Mutating a minibinder against an Armatimonadota nucleotidyltransferase family protein

The surface this binder covers is made of a long loop, a short helix and an exposed strand on a nucleotidyltransferase family protein from Armatimonadota. The 67-residue minibinder lays its first strand along that target strand and rests a helix against the loop.

Target sequence, possibly a single domain: MAGKIEFRELLEALTRHRVRMVVIGGVAMVLHGSSHLTRDLDIAYGRNDENLKALVEALAPYSPRLRGAPEDLPFRWDARTLKAGLNFTLATSVGDVDVLGDAPGAPPFEEMLAHALDVDLGAMKVPIASLDDLIRMKRAAGRPKDRLHIMELEALKRLLAEG

Starting binder: NPQQDTNPANYAYIEIKKEPDKGDIIVVVLRYHRKTKKFQTKEKGSKEPYKILTKKEFYDLLISLRQ

All structures and binding effects here are model predictions, so experiments might disagree. Each variant mutates the template, the best binder so far, and is compared with it.

1. Tyrosine 59 to aspartate and isoleucine 63 to arginine both alter the binder's helix. Tyr59 hydrogen bonds to target Asp72 and lies against Leu73 and Pro74; Ile63 also touches Pro74. Is this variant worth synthesizing for tighter binding? Prediction: Probably not; binding looks unchanged. Both new residues touch only target Pro74, while binder Phe39 picks up Leu73, perhaps offsetting the lost ring.

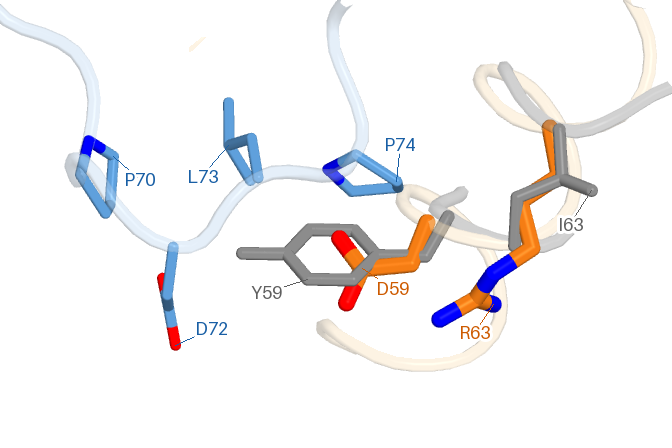
Tyrosine 59 to aspartate and isoleucine 63 to arginine, with old side chains gray, new ones orange, and target Pro70, Asp72, Leu73 and Pro74 blue. Dashes in these pictures mark polar contacts in a single prediction; the description keeps to bonds found in a majority of the models.

2. Arginine 34 to leucine changes a loop residue touching target Gly68, and tyrosine 59 to methionine replaces the ring over target Asp72, Leu73 and Pro74. Could they give the binder a tighter hold? Prediction: No, the hold stays similar. Leu34 still meets Gly68, and Met59 keeps only Pro74, again suggesting that the tyrosine's hydrogen bond is dispensable.

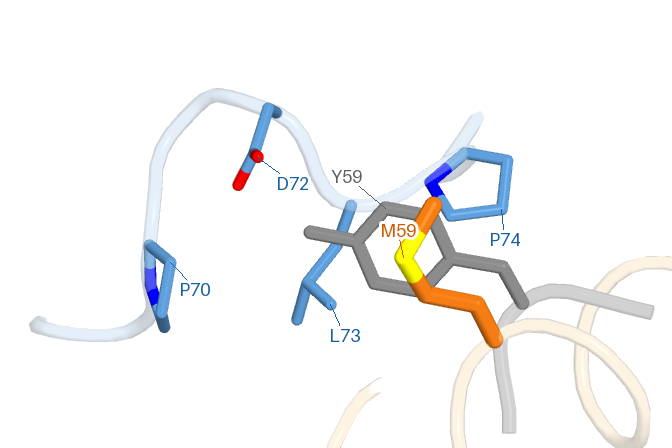
Tyrosine 59 to methionine beside target Pro70, Asp72, Leu73 and Pro74.

3. Isoleucine 14 to methionine alters a first-strand residue resting on target Leu66 and Phe88. What does it do to affinity? Prediction: Raises it greatly. Met14 has the same two partners, so the contacts alone do not explain the gain; an unbranched, flexible chain may fit this hydrophobic patch better. This variant becomes the template.

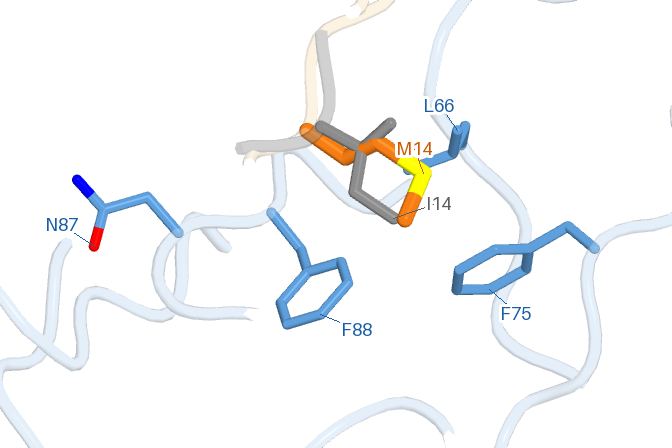
Isoleucine 14 to methionine among target Leu66, Phe75, Asn87 and Phe88.

4. Isoleucine 16 to methionine comes with leucine 65 to aspartate. Ile16, on the strand, grazes target Ala84 and Gly85; Leu65, on the helix, brushes target Arg80 and Ala84. Does the pair damage binding? Prediction: It does; binding suffers. Met16 remains marginal, and Asp65 finds no steady partner. Aspartate may destabilize the helix, though the two effects cannot be separated.

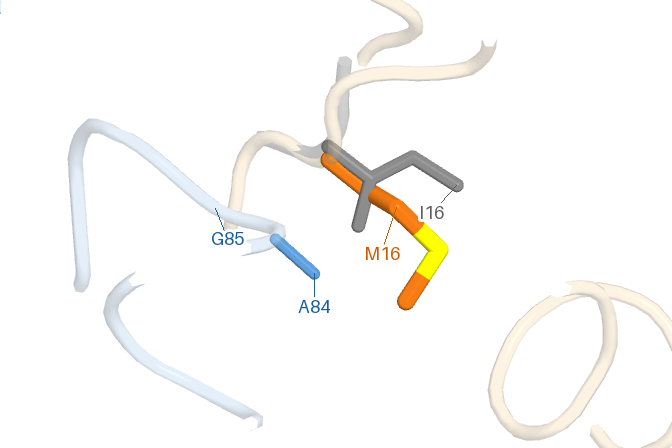
Isoleucine 16 to methionine near target Ala84 and Gly85.

5. Lysine 17 to leucine replaces a strand residue that touches target Leu86, hydrogen bonds to the backbone of Lys83 and Ala84, and sits near the positive Arg47. Is this variant worse at binding than the template? Prediction: No, it is better. Leu17 keeps the Ala84 backbone bond and nestles against Ala84 and Leu86. Relief of charge repulsion is a likely reason, and the mutation is carried forward.

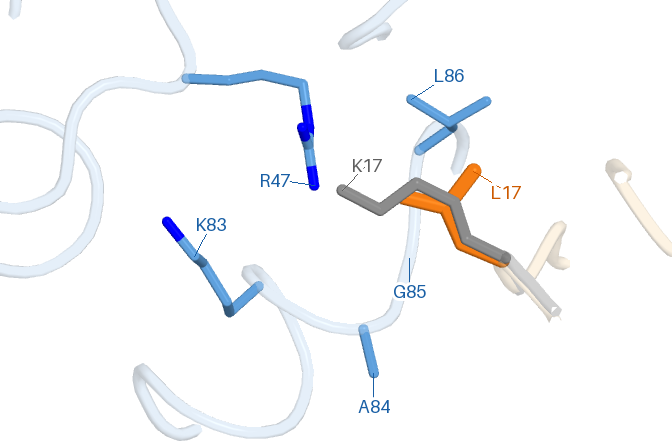
Lysine 17 to leucine with target Arg47, Lys83, Ala84 and Leu86.

6. Isoleucine 63 to arginine, now alone, changes a helix contact with target Pro74. Does the variant bind less or more avidly than the template? Prediction: About equally avidly. Arg63 still touches the proline, probably because its hydrocarbon stem can stand in for isoleucine.

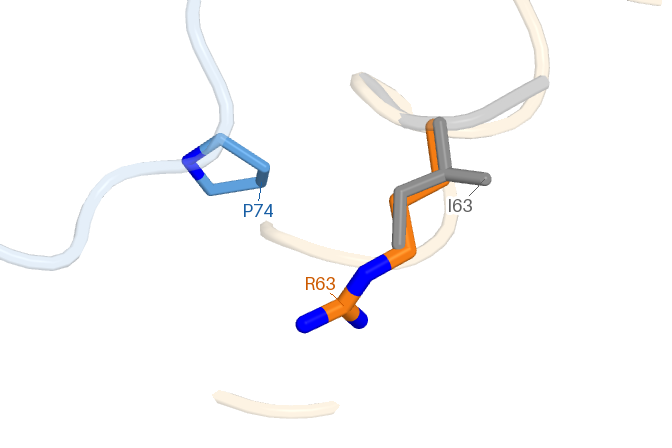
Isoleucine 63 to arginine beside target Pro74.

7. Tyrosine 13 to glutamine changes a strand residue that pairs its backbone with target Thr89 and also leans on it. Is this one worth making for tighter binding? Prediction: No, it probably binds far worse. Gln13 keeps the backbone hydrogen bonds but loses the packing, which suggests that the aromatic ring matters in its own right.

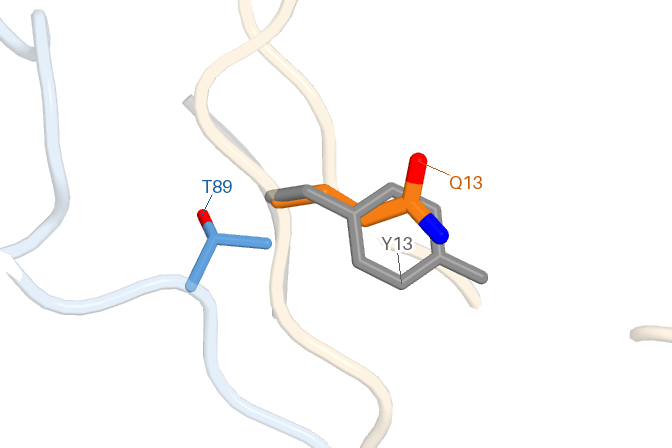
Tyrosine 13 to glutamine beside target Thr89.

8. Alanine 12 to methionine enlarges a strand residue touching target Ala69, and leucine 62 to phenylalanine enlarges a helix residue on target Leu73 and Pro74. Could they tighten the hold? Prediction: No, the hold is much looser. Met12 spreads over target Leu66 to Ala69 and Phe62 adds Leu66 and Phe75, but binder Tyr13 loses its backbone pairing and packing with Thr89. Bulk at either site may push the strands apart.

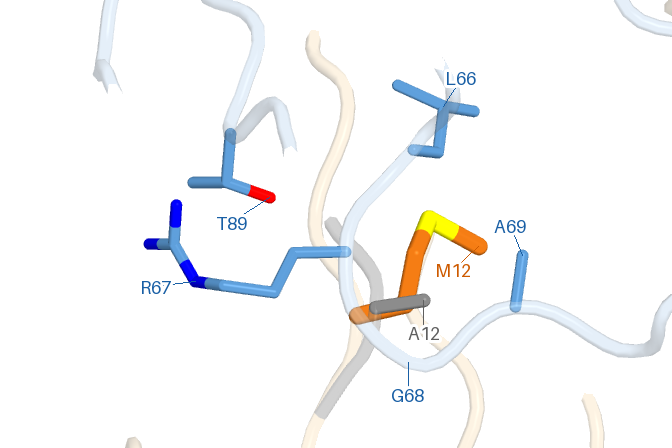
Alanine 12 to methionine with target Leu66 to Ala69 and Thr89.

9. Leucine 62 to methionine changes only that helix contact with target Leu73 and Pro74. What happens to affinity? Prediction: It falls. Met62 also reaches target Phe75, yet binder Tyr13 no longer rests on Thr89. Leucine's compact shape seems to seat the binder better than a longer reach does.

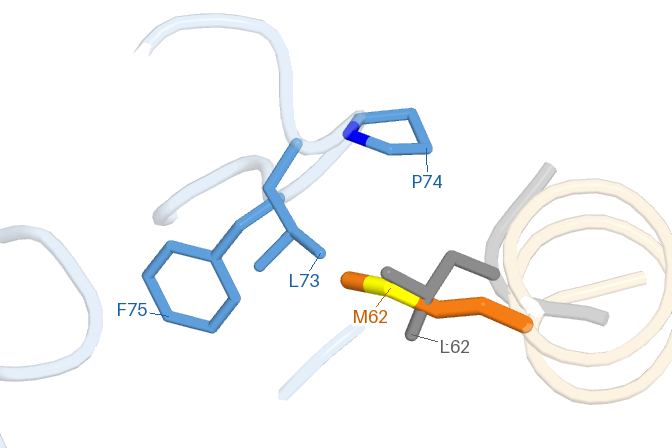
Leucine 62 to methionine against target Leu73, Pro74 and Phe75.

10. Lysine 55 to leucine and isoleucine 63 to valine both lie in the helix, where Lys55 forms a salt bridge with target Asp72 and Ile63 touches Pro74. Do they damage binding? Prediction: They do; binding suffers badly. The binder cannot be placed reliably, so its new contacts are unknown. Since position 63 tolerates arginine, the lost salt bridge is the likelier cause, but neither mutation is tested alone.

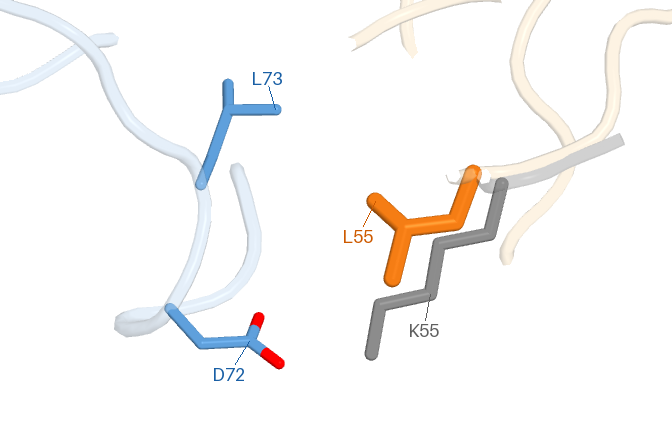
Lysine 55 to leucine near target Asp72 and Leu73.

11. Arginine 66 to tryptophan replaces a helix residue that hydrogen bonds to the backbone of target Pro74 and lies against the like-charged Arg76. Is this variant a worse binder than the template? Prediction: Yes, it is worse. Trp66 meets target Phe75, Thr81 and Ala84 and makes a backbone hydrogen bond to Arg80, while binder Phe58 loses target Leu73. Accommodating the large ring may shift the helix.

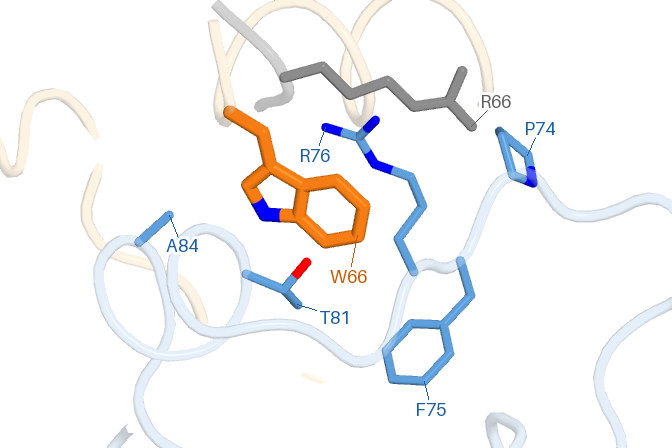
Arginine 66 to tryptophan, with the old binder overlaid on the new pose, near target Pro74, Phe75, Arg76, Thr81 and Ala84.

12. Alanine 12 to aspartate is paired with tyrosine 59 to lysine. Ala12 touches target Ala69, and Tyr59 covers target Asp72, Leu73 and Pro74. Is binding less or more avid? Prediction: Far less avid. Asp12 hydrogen bonds to target Gly68 and Thr89, and Lys59 forms a salt bridge with Asp72, but binder Leu62 loses Leu73. The new bonds may not repay the cost of stripping water from charged groups.

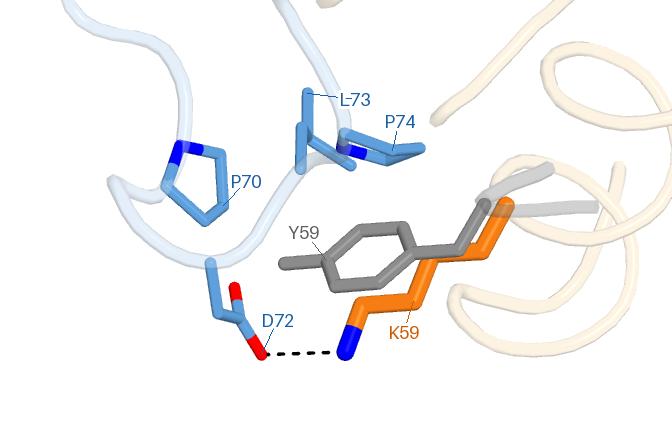
Tyrosine 59 to lysine beside target Pro70, Asp72, Leu73 and Pro74.

13. Glutamine 67 to arginine changes the binder's terminal residue, which only skims target Arg80. Is it worth synthesizing for a gain in affinity? Prediction: Probably not; binding looks the same. Arg67 is just as peripheral, which probably explains why the added charge matters little.

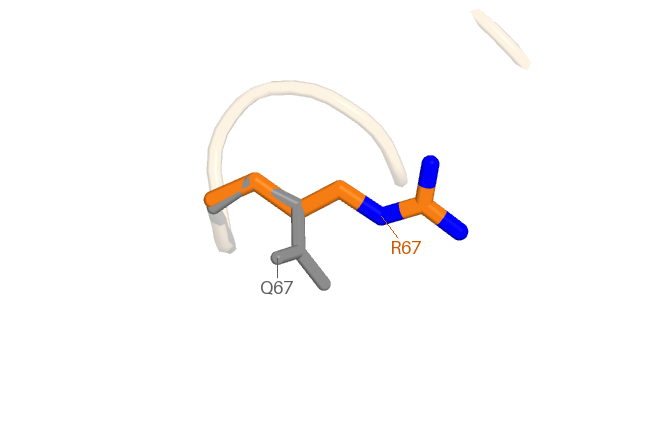
Glutamine 67 to arginine, with no target residue near enough to show.

14. Alanine 12 to phenylalanine and glutamate 15 to leucine share the first strand. Ala12 meets target Ala69, while Glu15 pairs its backbone with target Leu86 and Asn87 and makes a further hydrogen bond to Asn87. Could this give a tighter hold? Prediction: No, a far looser one. Phe12 adds target Leu66 and Gly68, but Leu15 loses Asn87 and binder Tyr13 loses Thr89. Either mutation could be unzipping the paired strands.

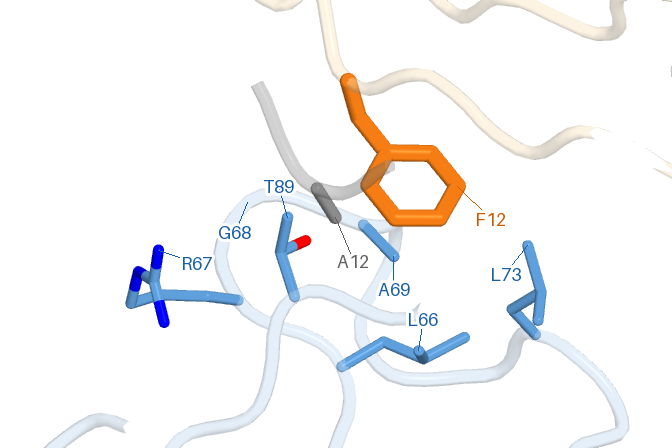
Alanine 12 to phenylalanine with target Leu66 to Ala69, Leu73 and Thr89.

15. Leucine 17 to phenylalanine puts a ring where the strand meets target Ala84 and Leu86. What does that do to affinity? Prediction: Nothing meaningful; it holds steady. Phe17 keeps both partners and adds target Arg47. This fits the idea that shedding the positive charge matters more here than size. Leucine stays.

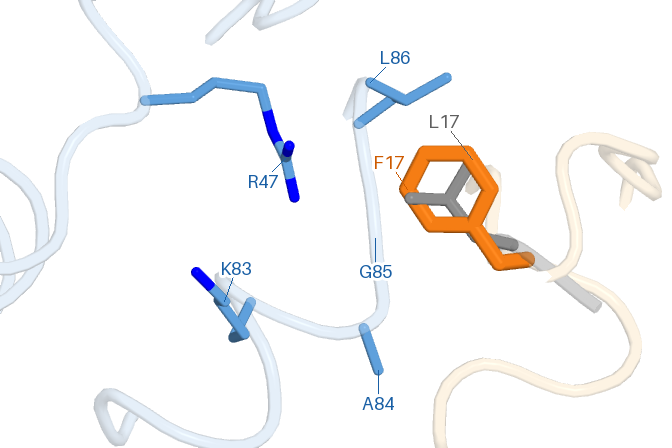
Leucine 17 to phenylalanine with target Arg47, Lys83, Ala84 and Leu86.

16. Isoleucine 16 to phenylalanine comes with arginine 34 to isoleucine. Ile16 hardly reaches target Ala84 and Gly85, and Arg34 touches target Gly68. Do these mutations damage binding? Prediction: They don't; binding improves. Phe16 settles against target Thr81, Ala84, Gly85 and Phe88, while Ile34 keeps Gly68. The ring plausibly fills empty space, though its share of the gain is not isolated. Both mutations join the template.

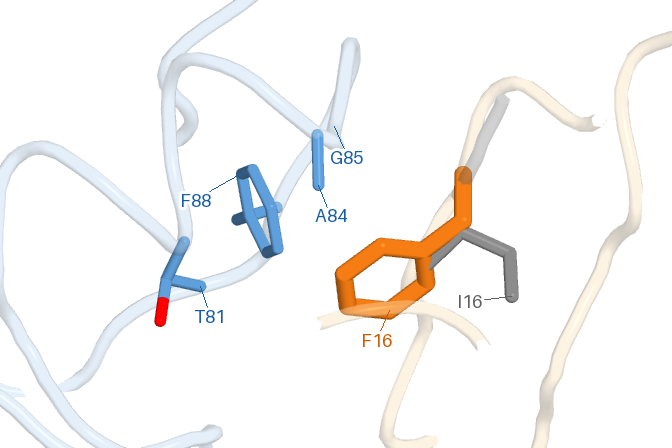
Isoleucine 16 to phenylalanine among target Thr81, Ala84, Gly85 and Phe88.

17. Phenylalanine 16 to tryptophan enlarges the ring lying on target Thr81, Ala84, Gly85 and Phe88. Does this variant bind worse than the template? Prediction: No, it is equivalent. Trp16 touches the same residues, so either aromatic appears to fill the site. The template keeps phenylalanine.

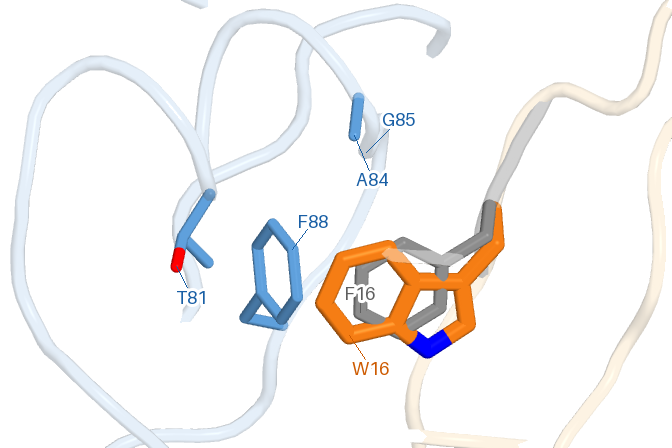
Phenylalanine 16 to tryptophan among target Thr81, Ala84, Gly85 and Phe88.

18. Glutamate 15 to asparagine and phenylalanine 16 to glutamate change strand neighbors. Glu15 pairs with target Leu86 and Asn87, and Phe16 lies between target Thr81 and Phe88. Does the variant bind less or more avidly? Prediction: Much less avidly. Asn15 moves to target Ala84 and Gly85, Glu16 forms a salt bridge with Arg80, and binder Tyr13 loses its hydrogen bonds to Thr89. The strand appears to slip out of register.

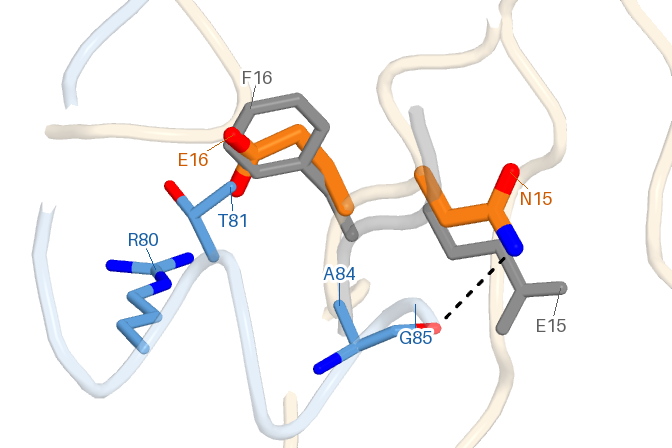
Glutamate 15 to asparagine and phenylalanine 16 to glutamate, with the old binder overlaid on the new pose, near target Arg80, Thr81, Ala84 and Gly85.

19. Arginine 66 to isoleucine replaces a residue that, in this template, forms a salt bridge with target Asp78 and a hydrogen bond with Thr81, close to Arg76 and Arg80. Is it worth making for tighter binding? Prediction: Probably not; binding looks unchanged. Ile66 rests on target Arg80 and Thr81. Lost attraction and relieved repulsion may roughly cancel.

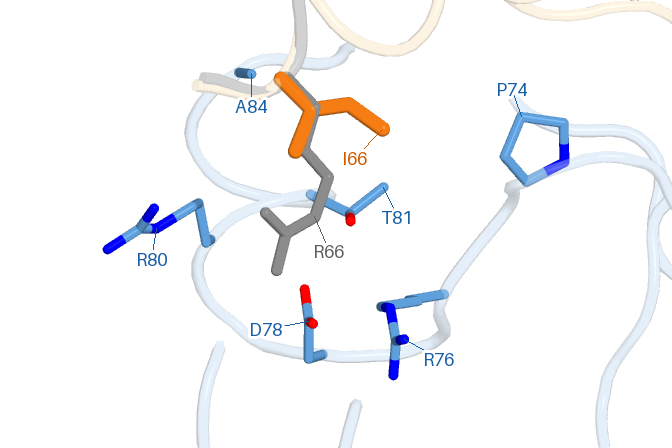
Arginine 66 to isoleucine near target Arg76, Asp78, Arg80 and Thr81.

The best design carries isoleucine 14 to methionine, isoleucine 16 to phenylalanine, lysine 17 to leucine and arginine 34 to isoleucine. It is predicted to bind far better than the starting binder, with a confidently modelled interface.

Final binder: NPQQDTNPANYAYMEFLKEPDKGDIIVVVLRYHIKTKKFQTKEKGSKEPYKILTKKEFYDLLISLRQ

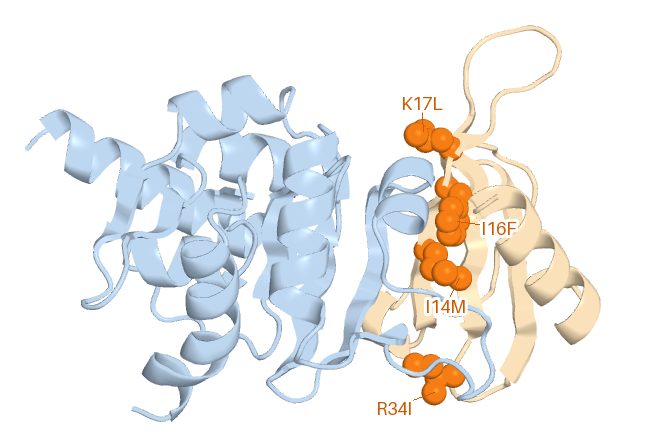
The final complex, with the target pale blue, the binder pale orange and the mutated side chains as orange spheres.

The predictions favor a binder whose first strand stays paired with the target from Ala84 to Thr89. Along that binder strand, they favor a small residue at 12, tyrosine at 13, methionine at 14, glutamate at 15, an aromatic ring at 16 and an uncharged hydrophobic residue at 17. The cases for 12, 15 and 16 rest mainly on paired mutations.

On the binder's helix, they favor leucine at 62 against target Leu73 and Pro74, and probably lysine at 55 opposite target Asp72. Binder positions 34, 59, 63 and 67 look more permissive, and 66 accepts isoleucine but not tryptophan. The things to avoid are bulk or charge at 12, a positive charge beside target Arg47, and extra contacts that come at the expense of the strand pairing.